# Mutations in a minibinder against holo-[acyl-carrier-protein] synthase

The target was holo-[acyl-carrier-protein] synthase from the Terrabacteria group.

Target sequence: MIIYGIGTDIVEIDRIKRAMERFPKFVDRLFTIEELAYLESKALKPQHVAGGFSAKEAVLKSMGTGLRNFKWKEIEIIRDEKGKPFVRLNGKAKDYADDNYIGDIHISISHSKNYVTATAVAEISIEKRWMDIESMLIGGNAEGRHCIN

Starting binder sequence: EEEEEEEDEEEEQRIGEKILRYVKRNRPSASKIEEILESLEEGGASDDFIFNLSIYILFDVNSVSDDVFDVFLEFLQ

A model of the two together, with the target as the first chain:
């Protein structure tokens, strides 16, 4: 396993609660329909909303891209049958991960009474690098150019 | 069309980066931040850009003061 990057984030739950109370579209603008279904199953409690948001932040930091290049919905925090969170990338976030050979991104979310923290560890995809090298060799040898053309 | 949209996104992204750098470096007052956001809105910045920039400032640029946080919440309503 080779690490591409690590990101961590901490969020005050009260600030998320106040944002949800004052800005009716806050949650709808940050989360996809699938993410909202999970959060609604938890009664939209601020700690769970903060957990989802903090996880997205940690993922972005682990990729080293800055938040300006992606929309919040392009980084999804999805739950499996046991409630374990995992990362799904879409759109420009997915394209960036593919272009930089970012494989799996592991996350962990923890909270206290007042704070949520999230950590993300992005792996390098050795398989994607080998596949791209093979493609360059086939295309480059046959035509002398592949990505440059 | 797509080239024009990409140029608009690149311009918004460039401006957003300058604003984030300014906020991080200068820690401006709530009234100054409100002025910046109003200028962006009057200048025709997209709603999505203004929202994303606001969230980045509220949560990613080392904790803003409660006064600044409240101004953003009132603006985003």
């Amino acid at each position: 396993m080779i690490i591409y990057g690590i990101g961590t984030d901490i969020v005050e739950i009260d600030r998320i609660k106040r944002a949800m109370e004052r800005f009716p579209k806050f949650v709808d603008r940050l989360f996809t329909i699938e993410e909202l279904a999970y959060l609604e199953s938890k009664a939209l409690k601020p700690q769970h909303v903060a957990g989802g948001f903090s996880a997205k932040e940690a993922v972005l930091k682990s990729m080293g891209t800055g938040l300006r290049n992606f929309k919040w919905k392009e980084i999804e925090i999805i739950r499996d049958e046991k409630g374990k969170p995992f990362v799904r990338l879409n759109g420009k976030a997915k394209d960036y991960a593919d272009d930089n050979y970012i494989g799996d991104i592991h996350i962990s979310i923890s909270h206290s009474k007042n704070y949520v923290t999230a950590t993300a560890v992005a792996e390098i995809s050795i398989e994607k690098r080998w596949m791209d090298i093979e493609s360059m060799l086939i295309g480059g040898n046959a035509e002398g150019r592949h990505c440059i053309n | 069309e797509e080239e024009e949209e990409e140029e608009d996104e690149e311009e918004e992204q460039r401006i957003g980066e300058k604003i984030l750098r300014y906020v991080k470096r200068n820690r401006p007052s709530a009234s100054k931040i409100e002025e910046i956001l109003e200028s962006l809105e009057e200048g025709g910045a997209s709603d999505d850009f203004i929202f994303n920039l606001s969230i980045y400032i509220l949560f990613d640029v080392n904790s803003v003061s409660d006064d600044v946080f409240d101004v953003f919440l009132e603006f985003l309503q």

All structures were computed and all outcomes came from comparing predicted interfaces, so nothing here was measured.

## Step 1: F51K/N52L/S65V

F51K/N52L/S65V was predicted to bind far worse than the starting design, the first baseline. Binder F51, in helix 3, had nestled among target F23, R29, L30 and W72, whereas N52 and S65 only grazed the target. The mutant could not be placed reliably. A charged lysine plausibly suited this largely nonpolar site poorly, though its effect was not isolated.

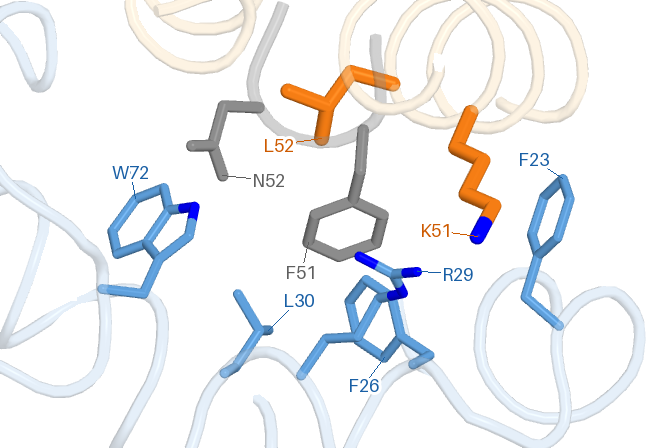
F51K and N52L, with old side chains in gray, new ones in orange, and target F23, F26, R29, L30 and W72 in blue. Dashes in these pictures mark polar contacts in a single prediction; some don't hold up in repeat predictions, and the text doesn't count them.

## Step 2: D48V/F51Y/Q77I

D48V/F51Y/Q77I scored far below the baseline and gave no dependable binding geometry. Valine could not keep the salt bridge from binder D48 to target R29, tyrosine added a hydroxyl to the F51 ring, and isoleucine lacked the amide through which Q77 could bond to the backbone of target R22. Any of these might have contributed.

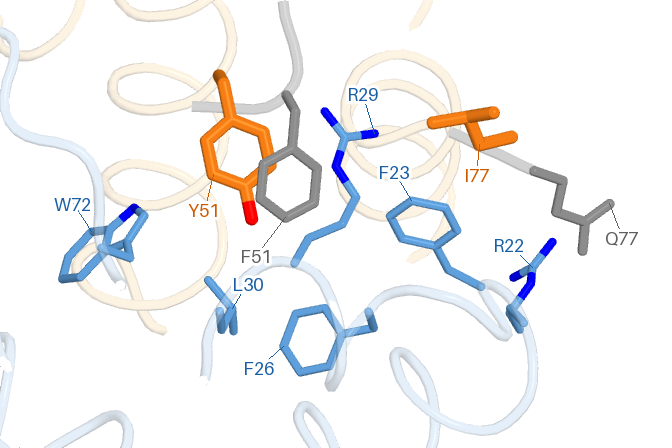
F51Y and Q77I with target R22, F23, R29, L30 and W72.

## Step 3: Q13F/D66E/F69S

With Q13F/D66E/F69S, predicted binding was essentially unchanged, and the baseline stayed. Binder helix 4 lost the salt bridges from D66 to target R15 and R18, along with the packing of F69 against both. In helix 1, F13 lay against target L67 as well as R68, and binder E10 gained a salt bridge to R68. Gains and losses may have cancelled.

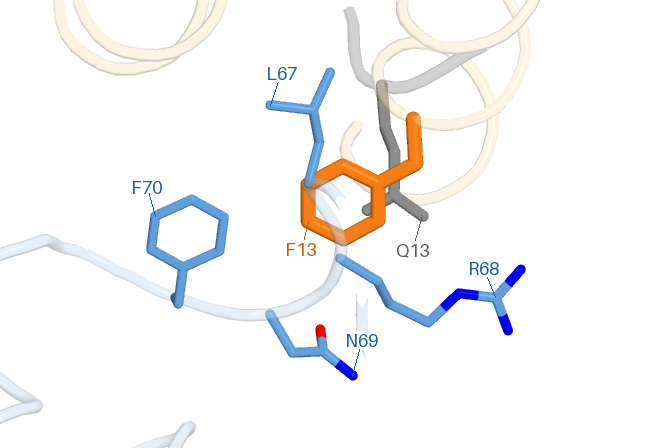
Q13F beside target L67, R68, N69 and F70.

## Step 4: E17R/D60S

E17R/D60S was predicted to be neutral and was not kept. Binder D60 had sat near two like charges, target D9 and E57, and serine replaced that arrangement with a hydrogen bond to E57. The new R17 just brushed target L67. The contacts did not explain why this apparently favorable exchange brought no gain.

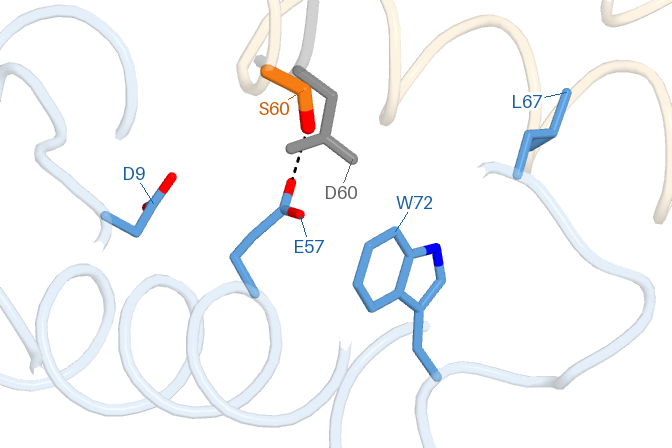
D60S with target D9, E57, L67 and W72.

## Step 5: E74D/Q77N

E74D/Q77N was predicted to bind better and became the baseline. Both mutations shortened a side chain near the binder's C terminus. D74 formed a salt bridge with target R22, which the glutamate had hardly reached, and binder D70 added a backbone hydrogen bond with the same arginine. N77 kept only light contacts, so better pairing around R22 probably outweighed the loss of the glutamine's hydrogen bond and packing.

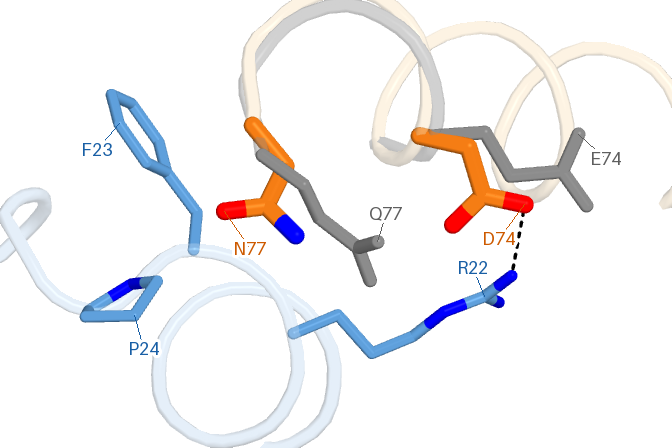
E74D and Q77N near target R22, F23 and P24.

## Step 6: E9M/F51L

E9M/F51L reduced predicted binding. Methionine gave up the salt bridge from binder E9 to target K92. L51 still met target F23 and R29 but no longer L30 or W72, and the bridge from binder D47 to target R29 disappeared. Leucine seemed to fill the site less completely than phenylalanine, although the loss at position 9 could also have mattered.

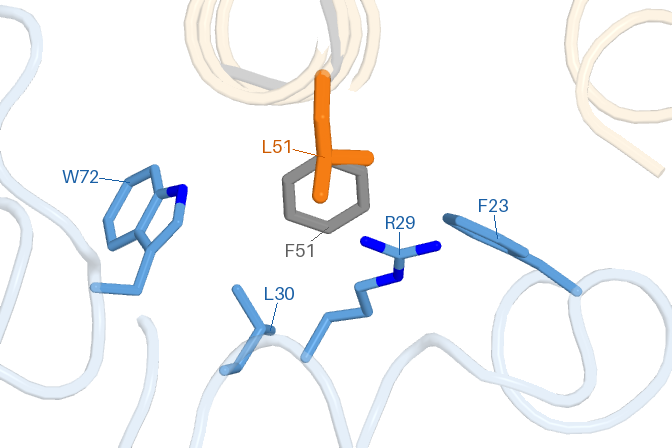
F51L among target F23, R29, L30 and W72.

## Step 7: D47E/F51E/L73Y

D47E/F51E/L73Y was predicted to be strongly deleterious, leaving no trustworthy model of the complex. Previously, binder D47 had paired with target R29, and binder L73 had rested against target R18, A19 and R22. The likeliest liability was a carboxylate at position 51, which would be costly to bury even with target R29 nearby.

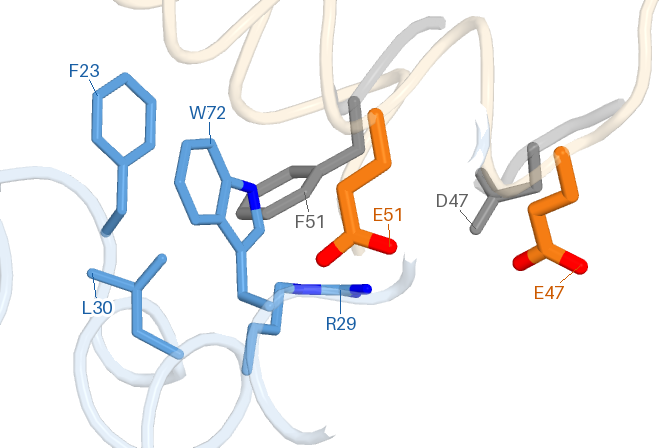
F51E and D47E with target F23, R29, L30 and W72.

## Step 8: Q13L/L73W

Q13L/L73W scored about level with the baseline and was not carried forward. Binder L13 retained packing against target L67 and R68 but lost the glutamine's hydrogen bonds to them. The larger W73 left target R18, kept A19 and R22, and reached F23 and F26. The site apparently had room for an indole, but the pair brought no net benefit.

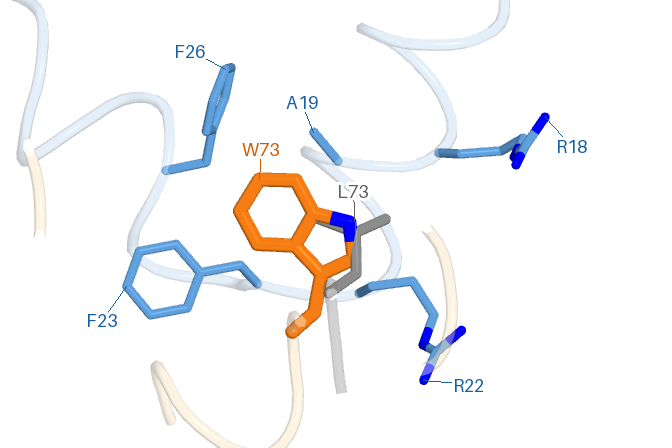
L73W with target R18, A19, R22, F23 and F26.

## Step 9: Q13W/F51Y/F69W

Under Q13W/F51Y/F69W, predicted binding was greatly reduced. Binder Y51 held only target R29, losing F23, L30 and W72, and the salt bridge from binder D47 was gone. W13 stayed against target L67 and R68, while W69 shifted from target R15 and R18 to A19. Both designs containing F51Y fared very poorly, suggesting that the site did not readily accept an added hydroxyl.

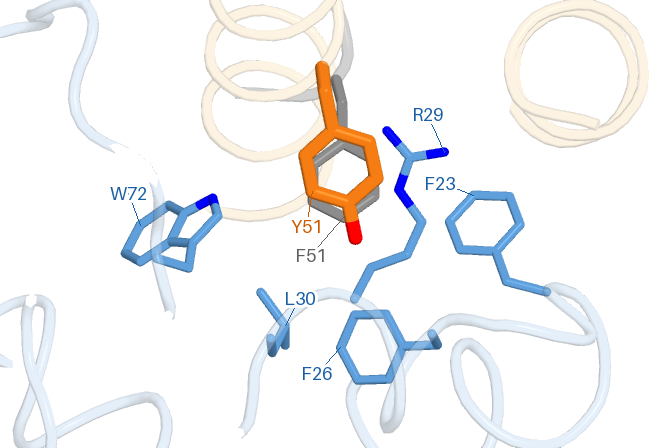
F51Y among target F23, F26, R29, L30 and W72.

## Step 10: D70L/L76K

D70L/L76K was predicted to bind much worse. Binder D70 had formed salt bridges with target R18 and R22, which leucine merely skimmed. Binder L76 had covered target F23, whereas lysine found no lasting partner. Helix 4 thus lost both a charge match and a nonpolar match, and their costs could not be separated.

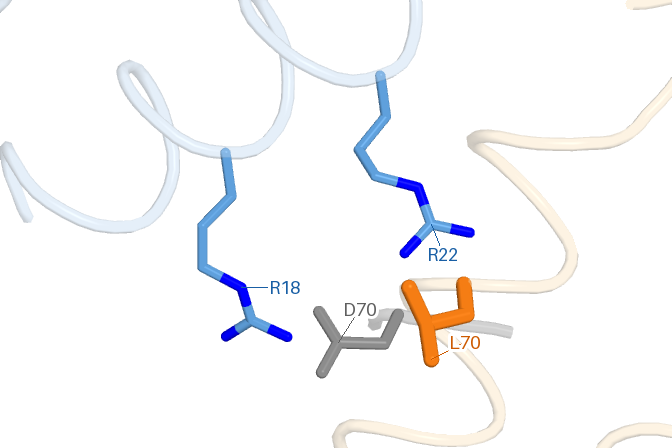
D70L beside target R18 and R22.

## Step 11: F51Q/I55L

F51Q/I55L scored below the baseline. Binder Q51 made a hydrogen bond to target R29 in place of the ring's broad packing, and binder D47 lost its bridge to that arginine. One helical turn along, L55 kept target F26 and W72 but lost F53. The new polar bond apparently could not repay the missing hydrophobic contact.

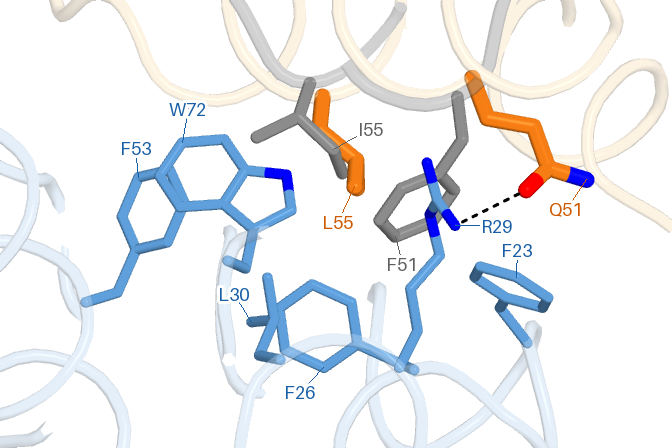
F51Q and I55L with target F23, F26, R29, L30, F53 and W72.

## Step 12: N52Y/F69L

N52Y/F69L was predicted to be deleterious. In this baseline, binder N52 made hydrogen bonds to target W72 and the backbone of R68 and F70. Tyrosine instead bonded to the backbone of target R29 and leaned on K71 and W72, while binder F51 lost contact with W72. L69 kept target R15 but not R18. The bulky tyrosine may have disturbed a fit that suited a small amide.

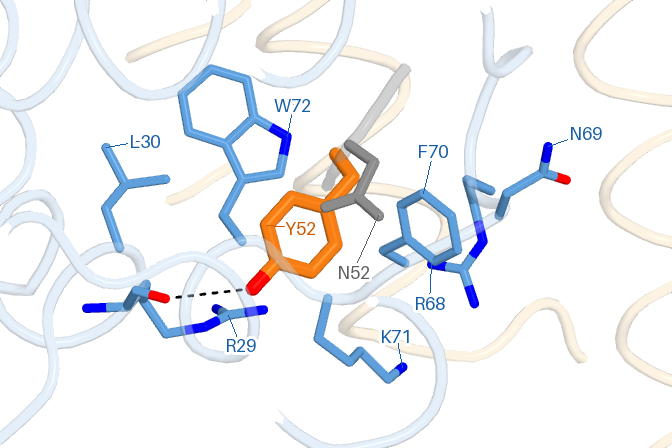
N52Y with target R29, R68, F70, K71 and W72.

## Step 13: Q13L/E38Q/L58I

Q13L/E38Q/L58I improved predicted binding, and all three mutations entered the baseline. Binder L13 lay against target L67 and R68, Q38 in helix 2 had no stable target contact, and I58 remained at the fringe of target R15. Elsewhere, binder N77 settled against target F23. The contacts offered no clear explanation, since the same L13 and N77 packing had appeared in the neutral step 8.

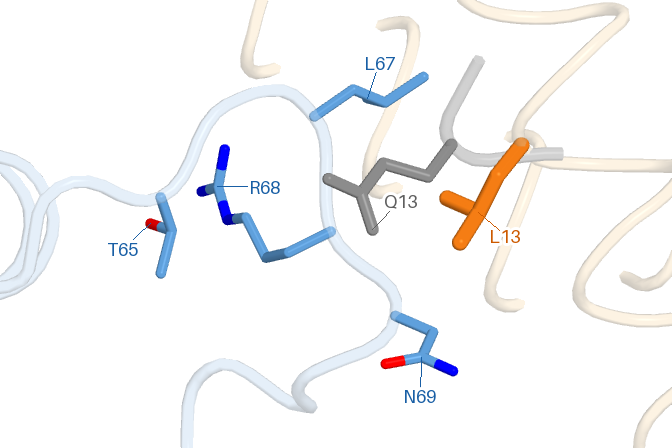
Q13L beside target T65, L67, R68 and N69.

## Step 14: E17Y/D66Y

E17Y/D66Y left predicted binding about the same, and neither mutation was retained. Binder Y17 gained packing and a hydrogen bond to the backbone at target L67. Y66 exchanged a salt bridge with target R15 for contact along R15 and R18. Aromatic rings can lie favorably against arginine, which may have helped offset the lost ion pair.

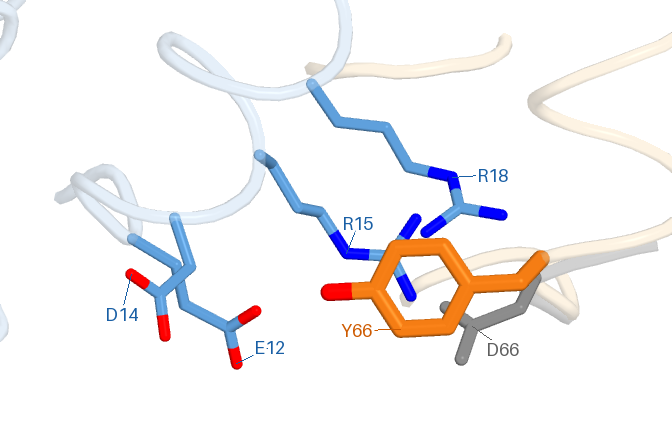
D66Y with target E12, D14, R15 and R18.

## Step 15: F51L/D74P

F51L/D74P scored far below the baseline. Binder L51 retained only target R29, and P74 gave up the salt bridge to target R22. The bridges from binder D48 to target R29 and from binder D66 to target R15 also vanished. Proline lacks a backbone amide hydrogen and may have distorted helix 4, which could explain the steeper fall than in step 6.

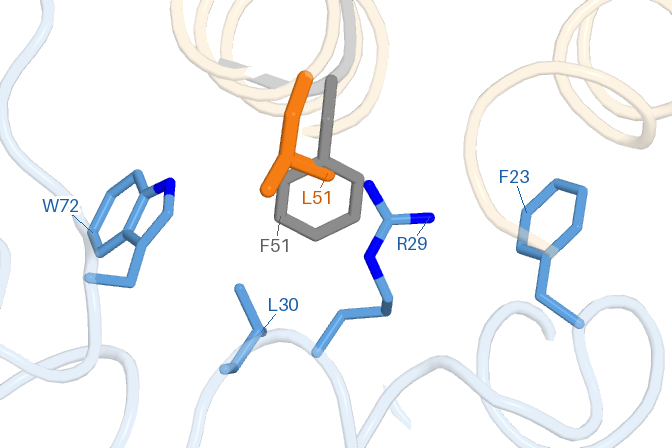
F51L with target F23, R29, L30 and W72.

## Step 16: D60N/V64I

D60N/V64I was predicted to be beneficial and was adopted as the baseline. Binder D60 had by then no steady partner, whereas the neutral N60 formed a hydrogen bond to target E57. I64, in the following loop, preserved a backbone hydrogen bond to target R15. Serine had also bonded to E57 without a gain in step 4, so asparagine's geometry, the larger isoleucine or the changed background may have mattered.

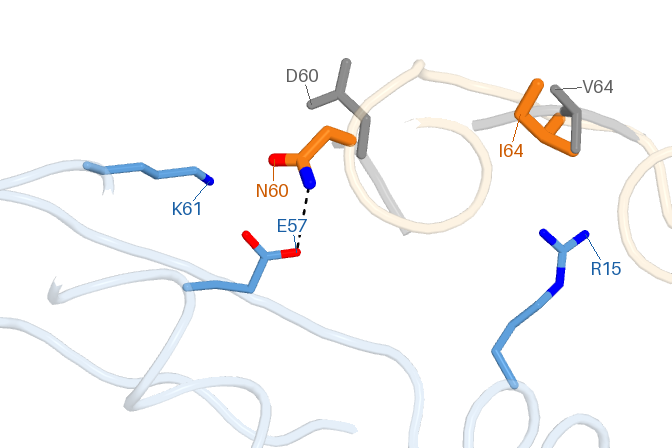
D60N and V64I with target R15, E57 and K61.

## Step 17: I55Y/L73W

After I55Y/L73W, predicted binding was sharply reduced. Binder Y55 added target L30 to its contacts with F26, F53 and W72, and W73 traded target R22 for F26. However, binder L53 left target L67, and binder D66 lost its bridge to target R15. Because L73W had been tolerated in step 8, suspicion fell on the tyrosine, or on crowding between two large rings around target F26.

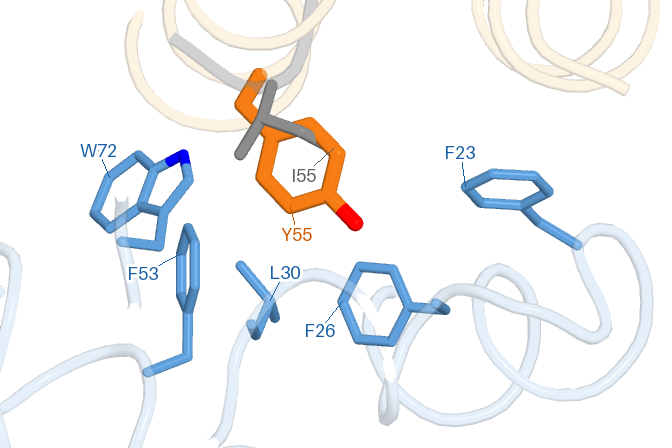
I55Y among target F23, F26, L30, F53 and W72.

## Step 18: F49S/F69G

F49S/F69G was predicted to bind worse, and the baseline stood. Binder F49 had only grazed target N69, but binder F69 had spanned target R15, R18 and A19. Neither replacement held a contact, and the salt bridge from binder D66 was lost. Since F69S had been tolerated in step 3, losing the ring may not have been the whole cause; glycine could also have loosened helix 4.

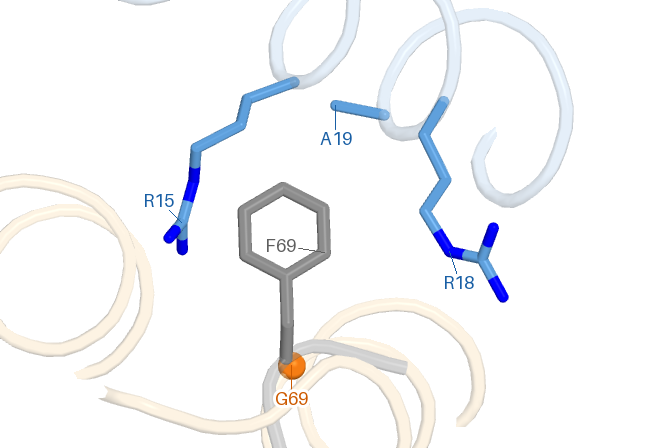
F69G beside target R15, R18 and A19.

## The resulting design

The best design came from step 16 and carried Q13L/E38Q/L58I/D60N/V64I/E74D/Q77N. It was predicted to bind far better than the start, with a confidently modelled interface.

Final binder sequence: EEEEEEEDEEEELRIGEKILRYVKRNRPSASKIEEILQSLEEGGASDDFIFNLSIYIIFNVNSISDDVFDVFLDFLN

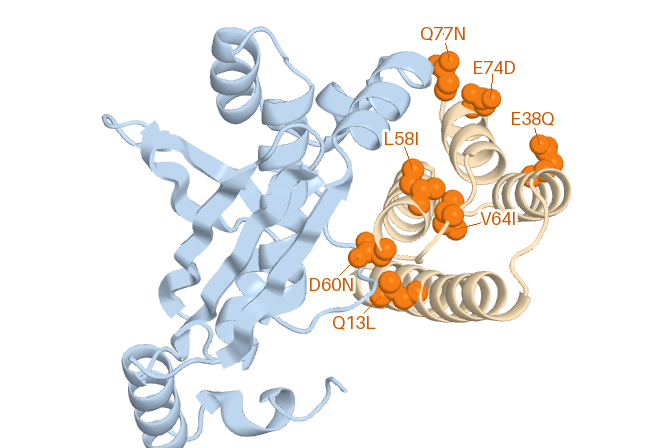
The whole final complex, with the target in pale blue, the binder in pale orange and side chains that differ from the start as orange spheres.

## What the predictions favored

The predictions favored a hydrophobic core on binder helix 3: F51 against target F23, R29, L30 and W72, I55 against target F26, F53 and W72, and the unvaried F59 against target V11, I16, F26 and F53. Every design that replaced F51 scored below its baseline, though always with other mutations present. Further packing came from binder L13, L53 and Y56 around target L67, and from binder F69, L73 and L76 along the target surface from R15 to F23.

Around this core, the favored design met the target's arginines with aspartates: binder D47 and D48 for R29, D66 for R15, D70 for R18 and R22, and D74 for R22. Small neutral amides suited binder position 52, beside target F70 and W72, and position 60, beside target E57. Positions 13, 17 and 66 were more permissive.

The changes to avoid, judging from these combined mutations, were charged, polar or smaller residues at binder position 51, tyrosine at 51, 52 or 55, the joint loss of the acid at 70 and the leucine at 76, and proline or glycine within helix 4.